Designing a nanobody against an HMA domain-containing protein from Kriegella

The chemical problem at this site is how to cover hydrophobic side chains that lie among charged ones. The target, an HMA domain-containing protein from Kriegella, presents a mostly helical surface where phenylalanines share space with arginines, lysines and acidic residues. Burying a ring is generally favorable, while taking water away from a charge is costly unless a partner replaces it.

Target sequence: MVEVYRTNIRDERQADFLVKRLQEKYPTYKINFDLEDCDNILRVEGKELSAQTEHICGILEDFGFKAIILEDIPNEVSNGIE

Starting nanobody (VHH): QVQLQESGGGLVQAGGSLRLSCAASGTISDIYGIGWYRQAPGKQREWVAGIYEGDFLNYADFVKGRFTISRDNAKNTVFLQMNSLKPEDTAVYYCNRISSSTGGRLGPWGKGTQVTVSS

Backbone model:
Amino acid sequence: MVEVYRTNIRDERQADFLVKRLQEKYPTYKINFDLEDCDNILRVEGKELSAQTEHICGILEDFGFKAIILEDIPNEVSNGIE
Amino acid sequence: QVQLQESGGGLVQAGGSLRLSCAASGTISDIYGIGWYRQAPGKQREWVAGIYEGDFLNYADFVKGRFTISRDNAKNTVFLQMNSLKPEDTAVYYCNRISSSTGGRLGPWGKGTQVTVSS
């Protein structure tokens, strides 16, 4: 299961710091940022991920960053291809 | 177990300055960062600024340019220098830590320190 978040992370150093913090809480999750994307994407893969969405956002917010989950299935697929 | 103590608040006229202190006691070897937060009456607590592992500094947009966060590791103290204060900055200010001992999240809130800016 994969969830994708839009963030306000701007550079690799911030991303590396946050990956380490998230990986300590979720050692079995695959976690990475895509900073080449204009939305500064955080990608998280793991089990029961939907139960962790608020906690993952909260971790970033505690450090002063923002994360907004991107839904990519029902409505955006039905509205067309981008 | 780490305890944080806020101090340095007070009453100041608009345009004035205050320096807040966040003193840490106890074991701090696993702290990822210390942030400043504020809460005005009837409002939600909001993040103001933080200093994080690797000397990352981050500021909320509403305070950028007016506040400076710094750390004295020998005293286990983080400071928030607040310049060009506005009445909108009136709030109780809190510091809080994020560490592995708090599950990678904020720890318990202290009593805070009151900042009052008169026009």
């Amino acid at each position: 299961m994969v969830e994708v978040y839009r963030t306000n992370i701007r550079d690799e150093r911030q991303a590396d710091f946050l990956v380490k913090r998230l990986q300590e809480k979720y050692p079995t999750y695959k976690i990475n940022f895509d900073l080449e994307d204009c939305d500064n994407i955080l990608r998280v893969e793991g089990k029961e991920l939907s139960a962790q969405t608020e906690h993952i956002c909260g971790i970033l917010e505690d450090f002063g960053f923002k994360a907004i989950i991107l839904e990519d299935i029902p409505n955006e697929v039905s509205n067309g291809i981008e | 177990q780490v305890q944080l103590q806020e101090s340095g608040g007070g009453l100041v006229q608009a345009g004035g300055s205050l320096r807040l202190s966040c003193a840490a006691s106890g074991t701090i070897s696993d702290i990822y960062g210390i942030g400043w937060y504020r809460q005005a009456p009837g409002k939600q607590r909001e993040w103001v600024a933080g200093i994080y592992e690797g000397d990352f500094l981050n500021y909320a947009d509403f305070v950028k340019g007016r506040f400076t966060i710094s750390r004295d590791n020998a005293k286990n103290t983080v400071f928030l220098q607040m310049n060009s204060l506005k009445p909108e900055d009136t709030a109780v200010y809190y510091c809080n830590r994020i560490s592995s001992s708090t599950g990678g999240r904020l720890g318990p809130w202290g009593k805070g320190t009151q900042v009052t800016v008169s026009s």

All structures and outcomes here are computed predictions, and none comes from an experiment. Residues are numbered sequentially along each chain, not by an antibody scheme.

In the starting model, binder Tyr32 in CDR1 and Tyr52 in CDR2 both rest against target Phe17 and Phe63. CDR3 gathers around target Asp62, and the binder's framework adds contacts through Tyr37 and Trp47. Each variant is made from the running best and compared with it.

1. Y32E, in CDR1, has a negative predicted effect. The binder's tyrosine lies against target Phe17, Arg21 and Phe63 and hydrogen-bonds to Glu24. With glutamate the complex cannot be placed reliably, so there are no new contacts to read. Trading a ring for a negative charge near target Glu24 is a plausible cause. The starting design remains the running best.

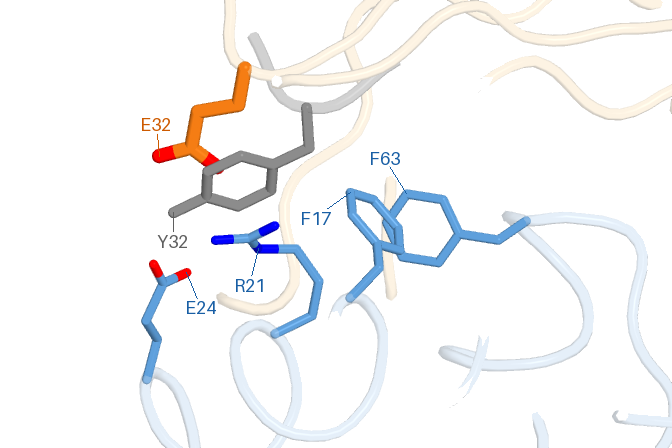
Y32E, with the old side chain in gray, the new one in orange, and target Phe17, Arg21, Glu24 and Phe63 in blue. In every panel, a dashed line is a polar contact in that particular model; the text goes by what most predictions agree on, which may be fewer bonds.

2. For Y52K, in CDR2, the predicted effect is negative. Binder Tyr52 covers target Phe17 and Phe63 and hydrogen-bonds to the Phe63 backbone, whereas the lysine variant yields no trustworthy binding geometry. A flexible, charged chain is probably a poor replacement for a flat ring on this patch, and the tyrosine stays.

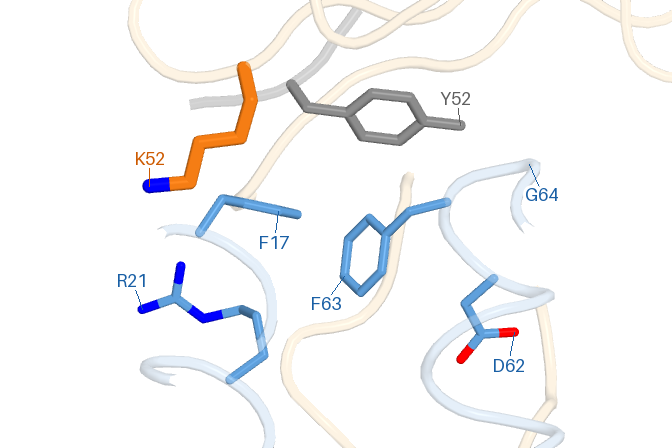
Y52K beside target Phe17, Arg21, Asp62, Phe63 and Gly64.

3. F56I, in CDR2, has a positive predicted effect and gives the new running best. The phenylalanine touches target Arg13 and Phe17, and isoleucine keeps both while adding Gln14. Nearby, the backbone of binder Leu57 gains a hydrogen bond to target Gln14, and binder Asn58 gains one to the target Phe63 backbone. The smaller, branched side chain may let this stretch settle closer. That apparently outweighs several losses, including the hydrogen bond from the binder's Gly54 backbone to target Arg13.

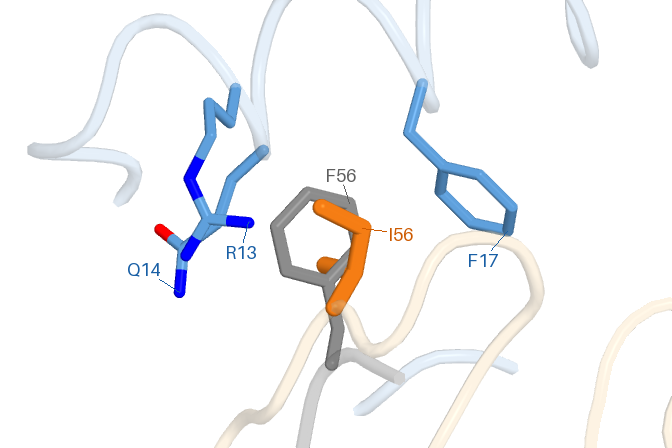
F56I with target Arg13, Gln14 and Phe17.

4. With Y52F the predicted effect is positive, and the running best becomes Y52F+F56I. Removing the hydroxyl costs the hydrogen bond to the target Phe63 backbone, but the ring still meets Phe17 and Phe63, and binder Gly54 recovers its bond to target Arg13. One reading is that the ring does the useful work, while the hydroxyl's bond does not repay the cost of removing its water.

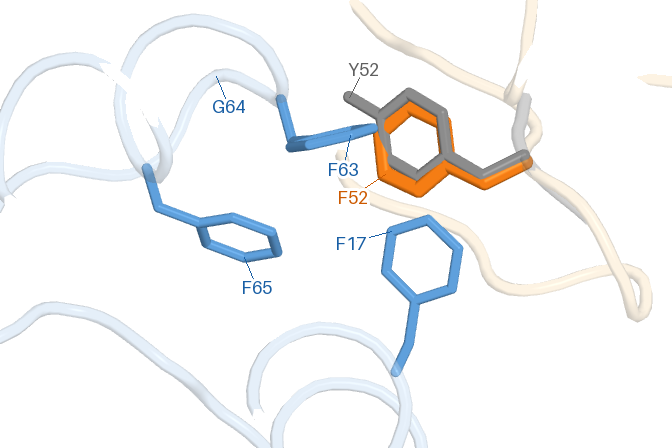
Y52F near target Phe17, Phe63, Gly64 and Phe65.

5. F52P has a strongly negative predicted effect. Where binder Phe52 sits on target Phe17 and Phe63, the proline variant has no dependable modelled arrangement. Proline removes the aromatic surface and also restricts the backbone, and either could upset CDR2. Phenylalanine is retained.

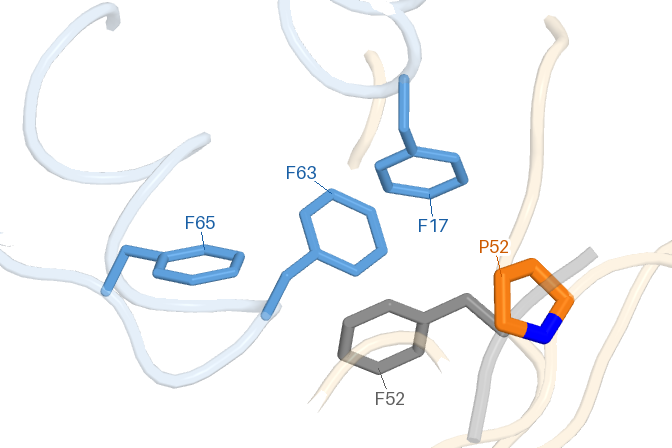
F52P with target Phe17, Phe63 and Phe65.

6. S101D, in CDR3, leaves the prediction about the same and is not adopted. The serine rests against target Lys25, while the aspartate only grazes it. No salt bridge appears, a reminder that placing opposite charges near each other does not ensure that they pair.

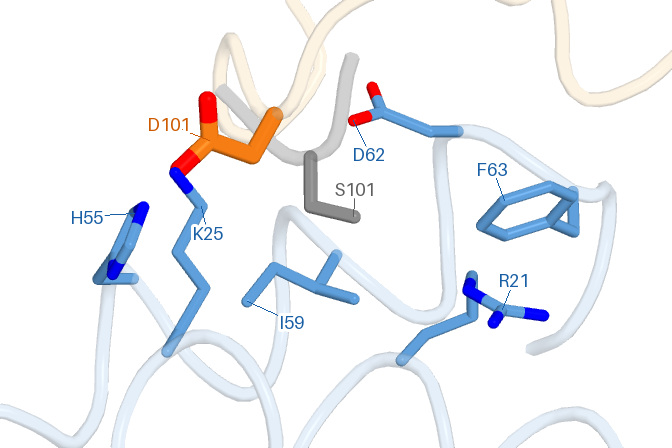
S101D and target residues including Arg21, Lys25 and Asp62.

7. The predicted effect of Y59N, in CDR2, is strongly negative. Neither residue holds a steady contact with the target, yet the binder shifts position. Its backbone loses hydrogen bonds from Gly54 to target Arg13, from Gly103 to target Asp62 and from Gly104 to target Gly58. With losses in both CDR2 and CDR3, the tyrosine may be supporting the nanobody's own shape. It is kept.

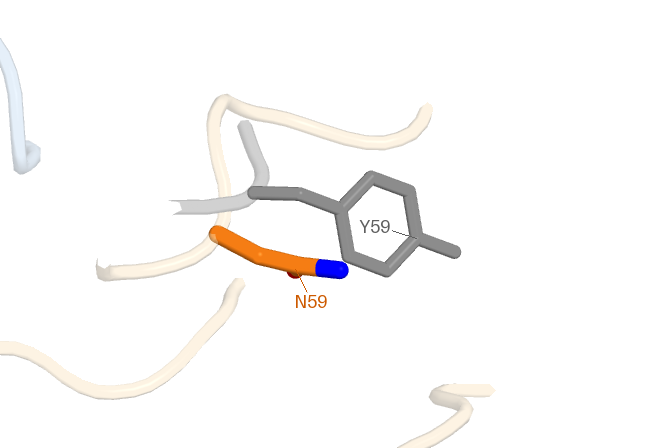
Y59N, with no target residue close enough to draw.

8. T102Y, in CDR3, comes out roughly neutral. Threonine brushes target His55 and Asp62, and the larger tyrosine finds no lasting contact. Binder Tyr37 and Leu106 gain contacts with target Asp62, while binder Gly104 loses its hydrogen bonds to target Gly58 and Asp62. These changes may cancel, and the running best stands.

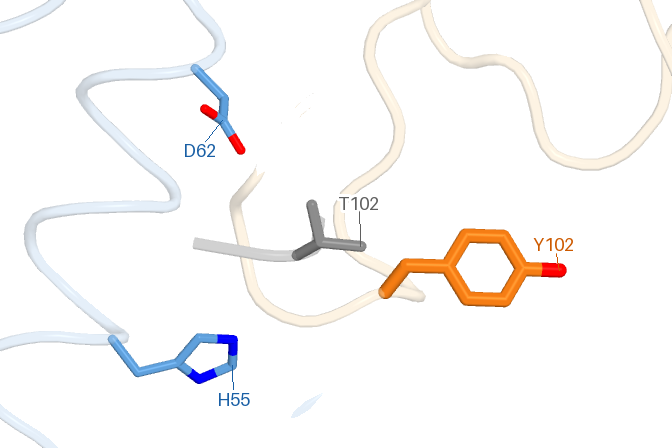
T102Y alongside target His55 and Asp62.

9. I56M is negative in its predicted effect, so isoleucine stays. Methionine keeps the contacts with target Arg13, Gln14 and Phe17 and even reaches Phe65, while binder Gly54 loses its bond to target Arg13. That bond also disappears in the favorable third variant, so it is unlikely to be the whole explanation. A long, flexible side chain may simply cost more to fix in place than compact isoleucine.

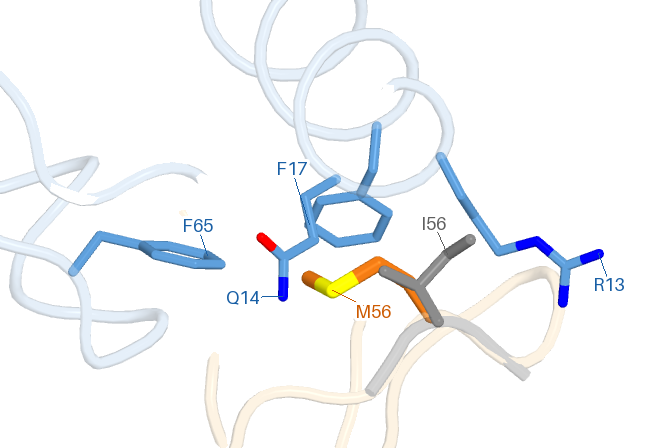
I56M among target Arg13, Gln14, Phe17 and Phe65.

10. Y59A has a negative predicted effect and is dropped. Alanine, like tyrosine, makes no steady contact with the target, and the interface contacts do not explain the result. Taken with Y59N, it suggests that the large ring matters within the binder, although alanine is the less damaging replacement.

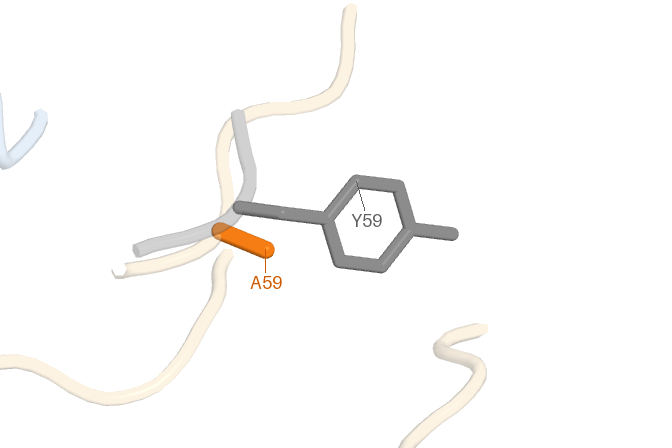
Y59A, without any target residue near enough to show.

11. For G103S, in CDR3, the prediction is essentially unchanged. Serine preserves the backbone hydrogen bond to target Asp62 and adds a bond to Lys25. Binder Tyr37 and Ser100 also gain hydrogen bonds, while binder Gly104 loses its bond to target Gly58. The added bonds bring no clear benefit, perhaps because they replace similar ones to water, and glycine remains.

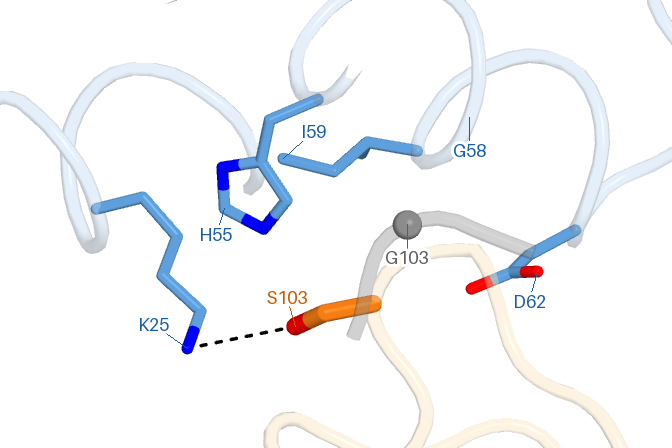
G103S with target Lys25, His55, Gly58, Ile59 and Asp62.

12. S100G, in CDR3, makes little predicted difference and is not carried forward. Serine has only a glancing contact with target Asp62, and glycine has similarly faint ones with Ile59, Asp62 and Phe63. In this background the side chain seems to have little to lose.

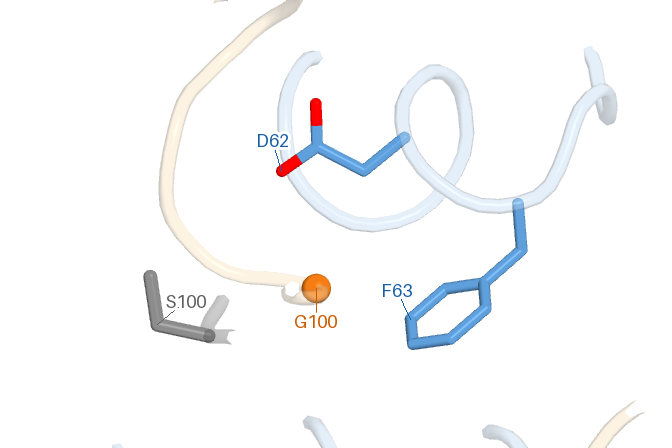
S100G next to target Asp62 and Phe63.

13. G33D, in CDR1, has a positive predicted effect, making G33D+Y52F+F56I the running best. Glycine has no steady target contact, whereas aspartate lies against target Phe17 and Phe63 and forms a salt bridge with Arg21. Binder Glu53 gains a salt bridge to target Lys20, binder Ser100 meets target Arg21, and binder Tyr37 bonds to the target Asp62 backbone. In exchange, binder Tyr32 gives up contacts with target Arg21, Glu24 and Phe63. The likely benefit is better charge pairing along the basic edge of the aromatic patch.

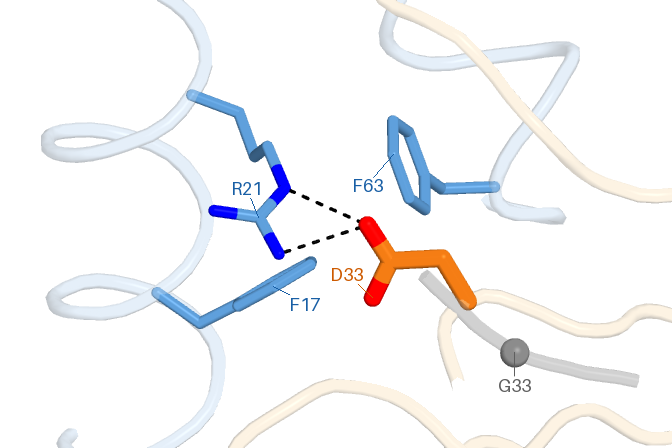
G33D with target Phe17, Arg21 and Phe63.

14. With F52N the predicted effect is strongly negative, and the running best holds. Asparagine touches target Phe17 and Phe63 just as phenylalanine does, so the partners alone do not explain the drop. The likely difference is chemical: a small polar amide offers far less hydrophobic surface than a phenyl ring and is more costly to bury.

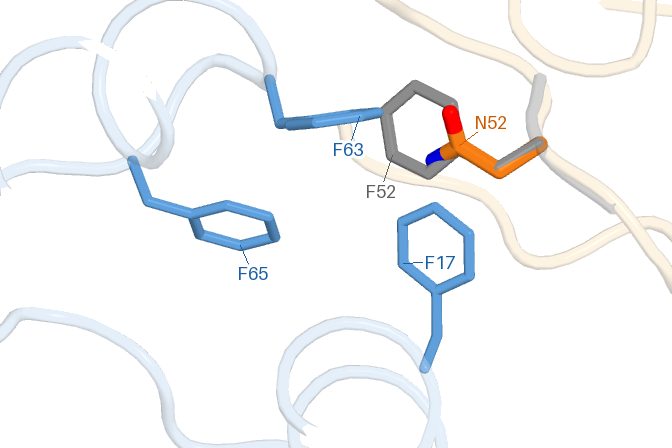
F52N beside target Phe17, Phe63 and Phe65.

15. L57I, in CDR2, is about neutral in the prediction, and leucine is kept. Both residues hydrogen-bond to target Gln14 through their backbone, which presumably explains why exchanging one side-chain isomer for the other matters so little.

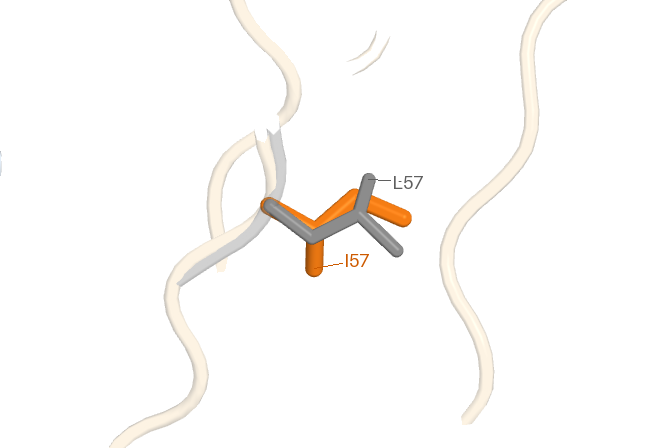
L57I, with no target residue within drawing distance.

16. The predicted effect of I98Q, in CDR3, is negative. Glutamine retains the contacts with target Asp62 and Phe63, and binder Arg105 gains a salt bridge to that aspartate. However, binder Ser100 comes away from target Arg21 and Ile59, and binder Gly104 loses its bond to target Gly58. Isoleucine, which stays, probably suits the neighboring ring better and may help hold the loop in place.

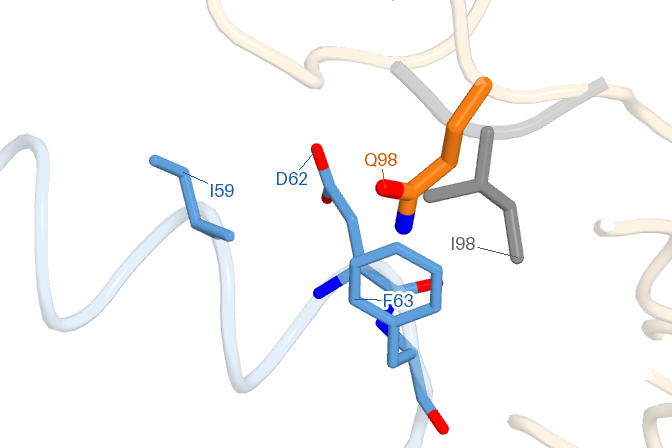
I98Q near target Ile59, Asp62 and Phe63.

17. T102S has no appreciable predicted effect and is set aside. Serine skims target His55 and Asp62 as threonine does, and binder Ser100 loses its contact with target Arg21 at no evident cost. Together with T102Y, this points to a tolerant position at the edge of the interface.

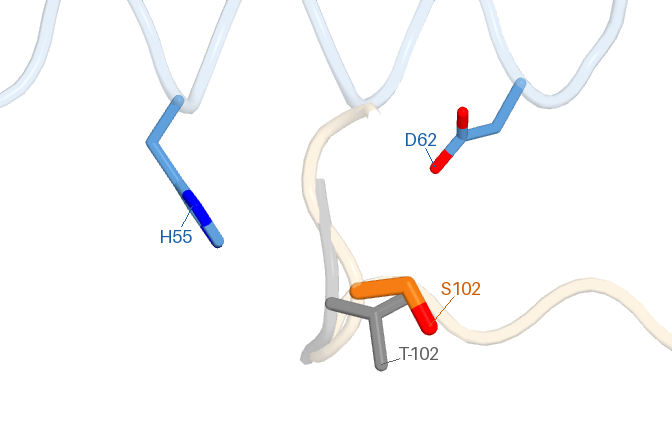
T102S with target His55 and Asp62.

18. I56E has a strongly negative predicted effect and is rejected. Glutamate forms a salt bridge with target Arg13 and still touches Phe17, but it loses Gln14. Binder Asp33 also comes off target Phe17 and Phe63, and binder Gly54 loses its bond to target Arg13. The ion pair apparently cannot pay for placing a charge against the aromatic patch and disturbing the packing around it.

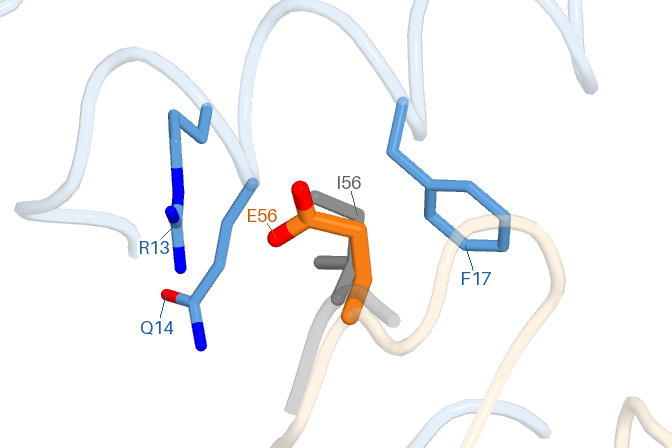
I56E beside target Arg13, Gln14 and Phe17.

The best design overall is G33D+Y52F+F56I. It is predicted to be far better than the start, and its interface is modelled with confidence.

Final sequence: QVQLQESGGGLVQAGGSLRLSCAASGTISDIYDIGWYRQAPGKQREWVAGIFEGDILNYADFVKGRFTISRDNAKNTVFLQMNSLKPEDTAVYYCNRISSSTGGRLGPWGKGTQVTVSS

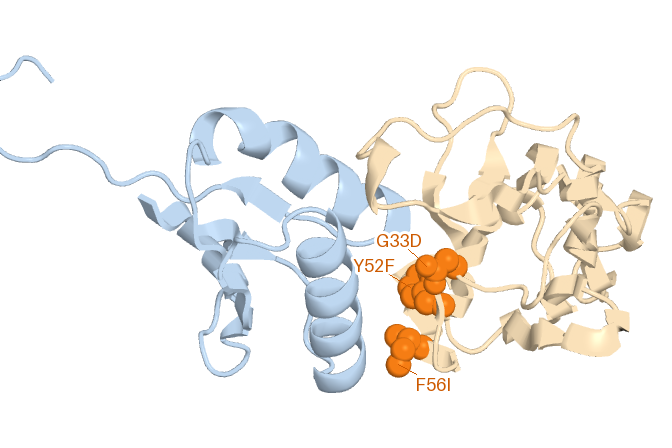
The final complex, with the target in pale blue, the binder in pale orange and the side chains changed by G33D+Y52F+F56I as orange spheres.

The predictions favor a binder that covers target Phe17 and Phe63 with well-fitted nonpolar side chains. Among the residues tried, that means phenylalanine at binder position 52 and compact, branched isoleucine at 56 and 98. Acidic residues are favored where they meet the basic rim, with binder Asp33 pairing with target Arg21. Binder Glu53 pairs with target Lys20 and Arg21 in the final model, although no variant tests it directly. Hydrogen bonds involving the backbone of either chain complete the interface around target Arg13, Gln14, Gly58 and Asp62.

The predictions also favor keeping binder Tyr59, despite its lack of steady target contact, and are largely indifferent to the substitutions tried at 57 and 100 through 103. They argue against lysine, asparagine or proline at 52, methionine or glutamate at 56, glutamine at 98 and, at least in the starting background, glutamate at 32. On this surface, an extra salt bridge or hydrogen bond is not expected to help if it comes at the expense of hydrophobic fit.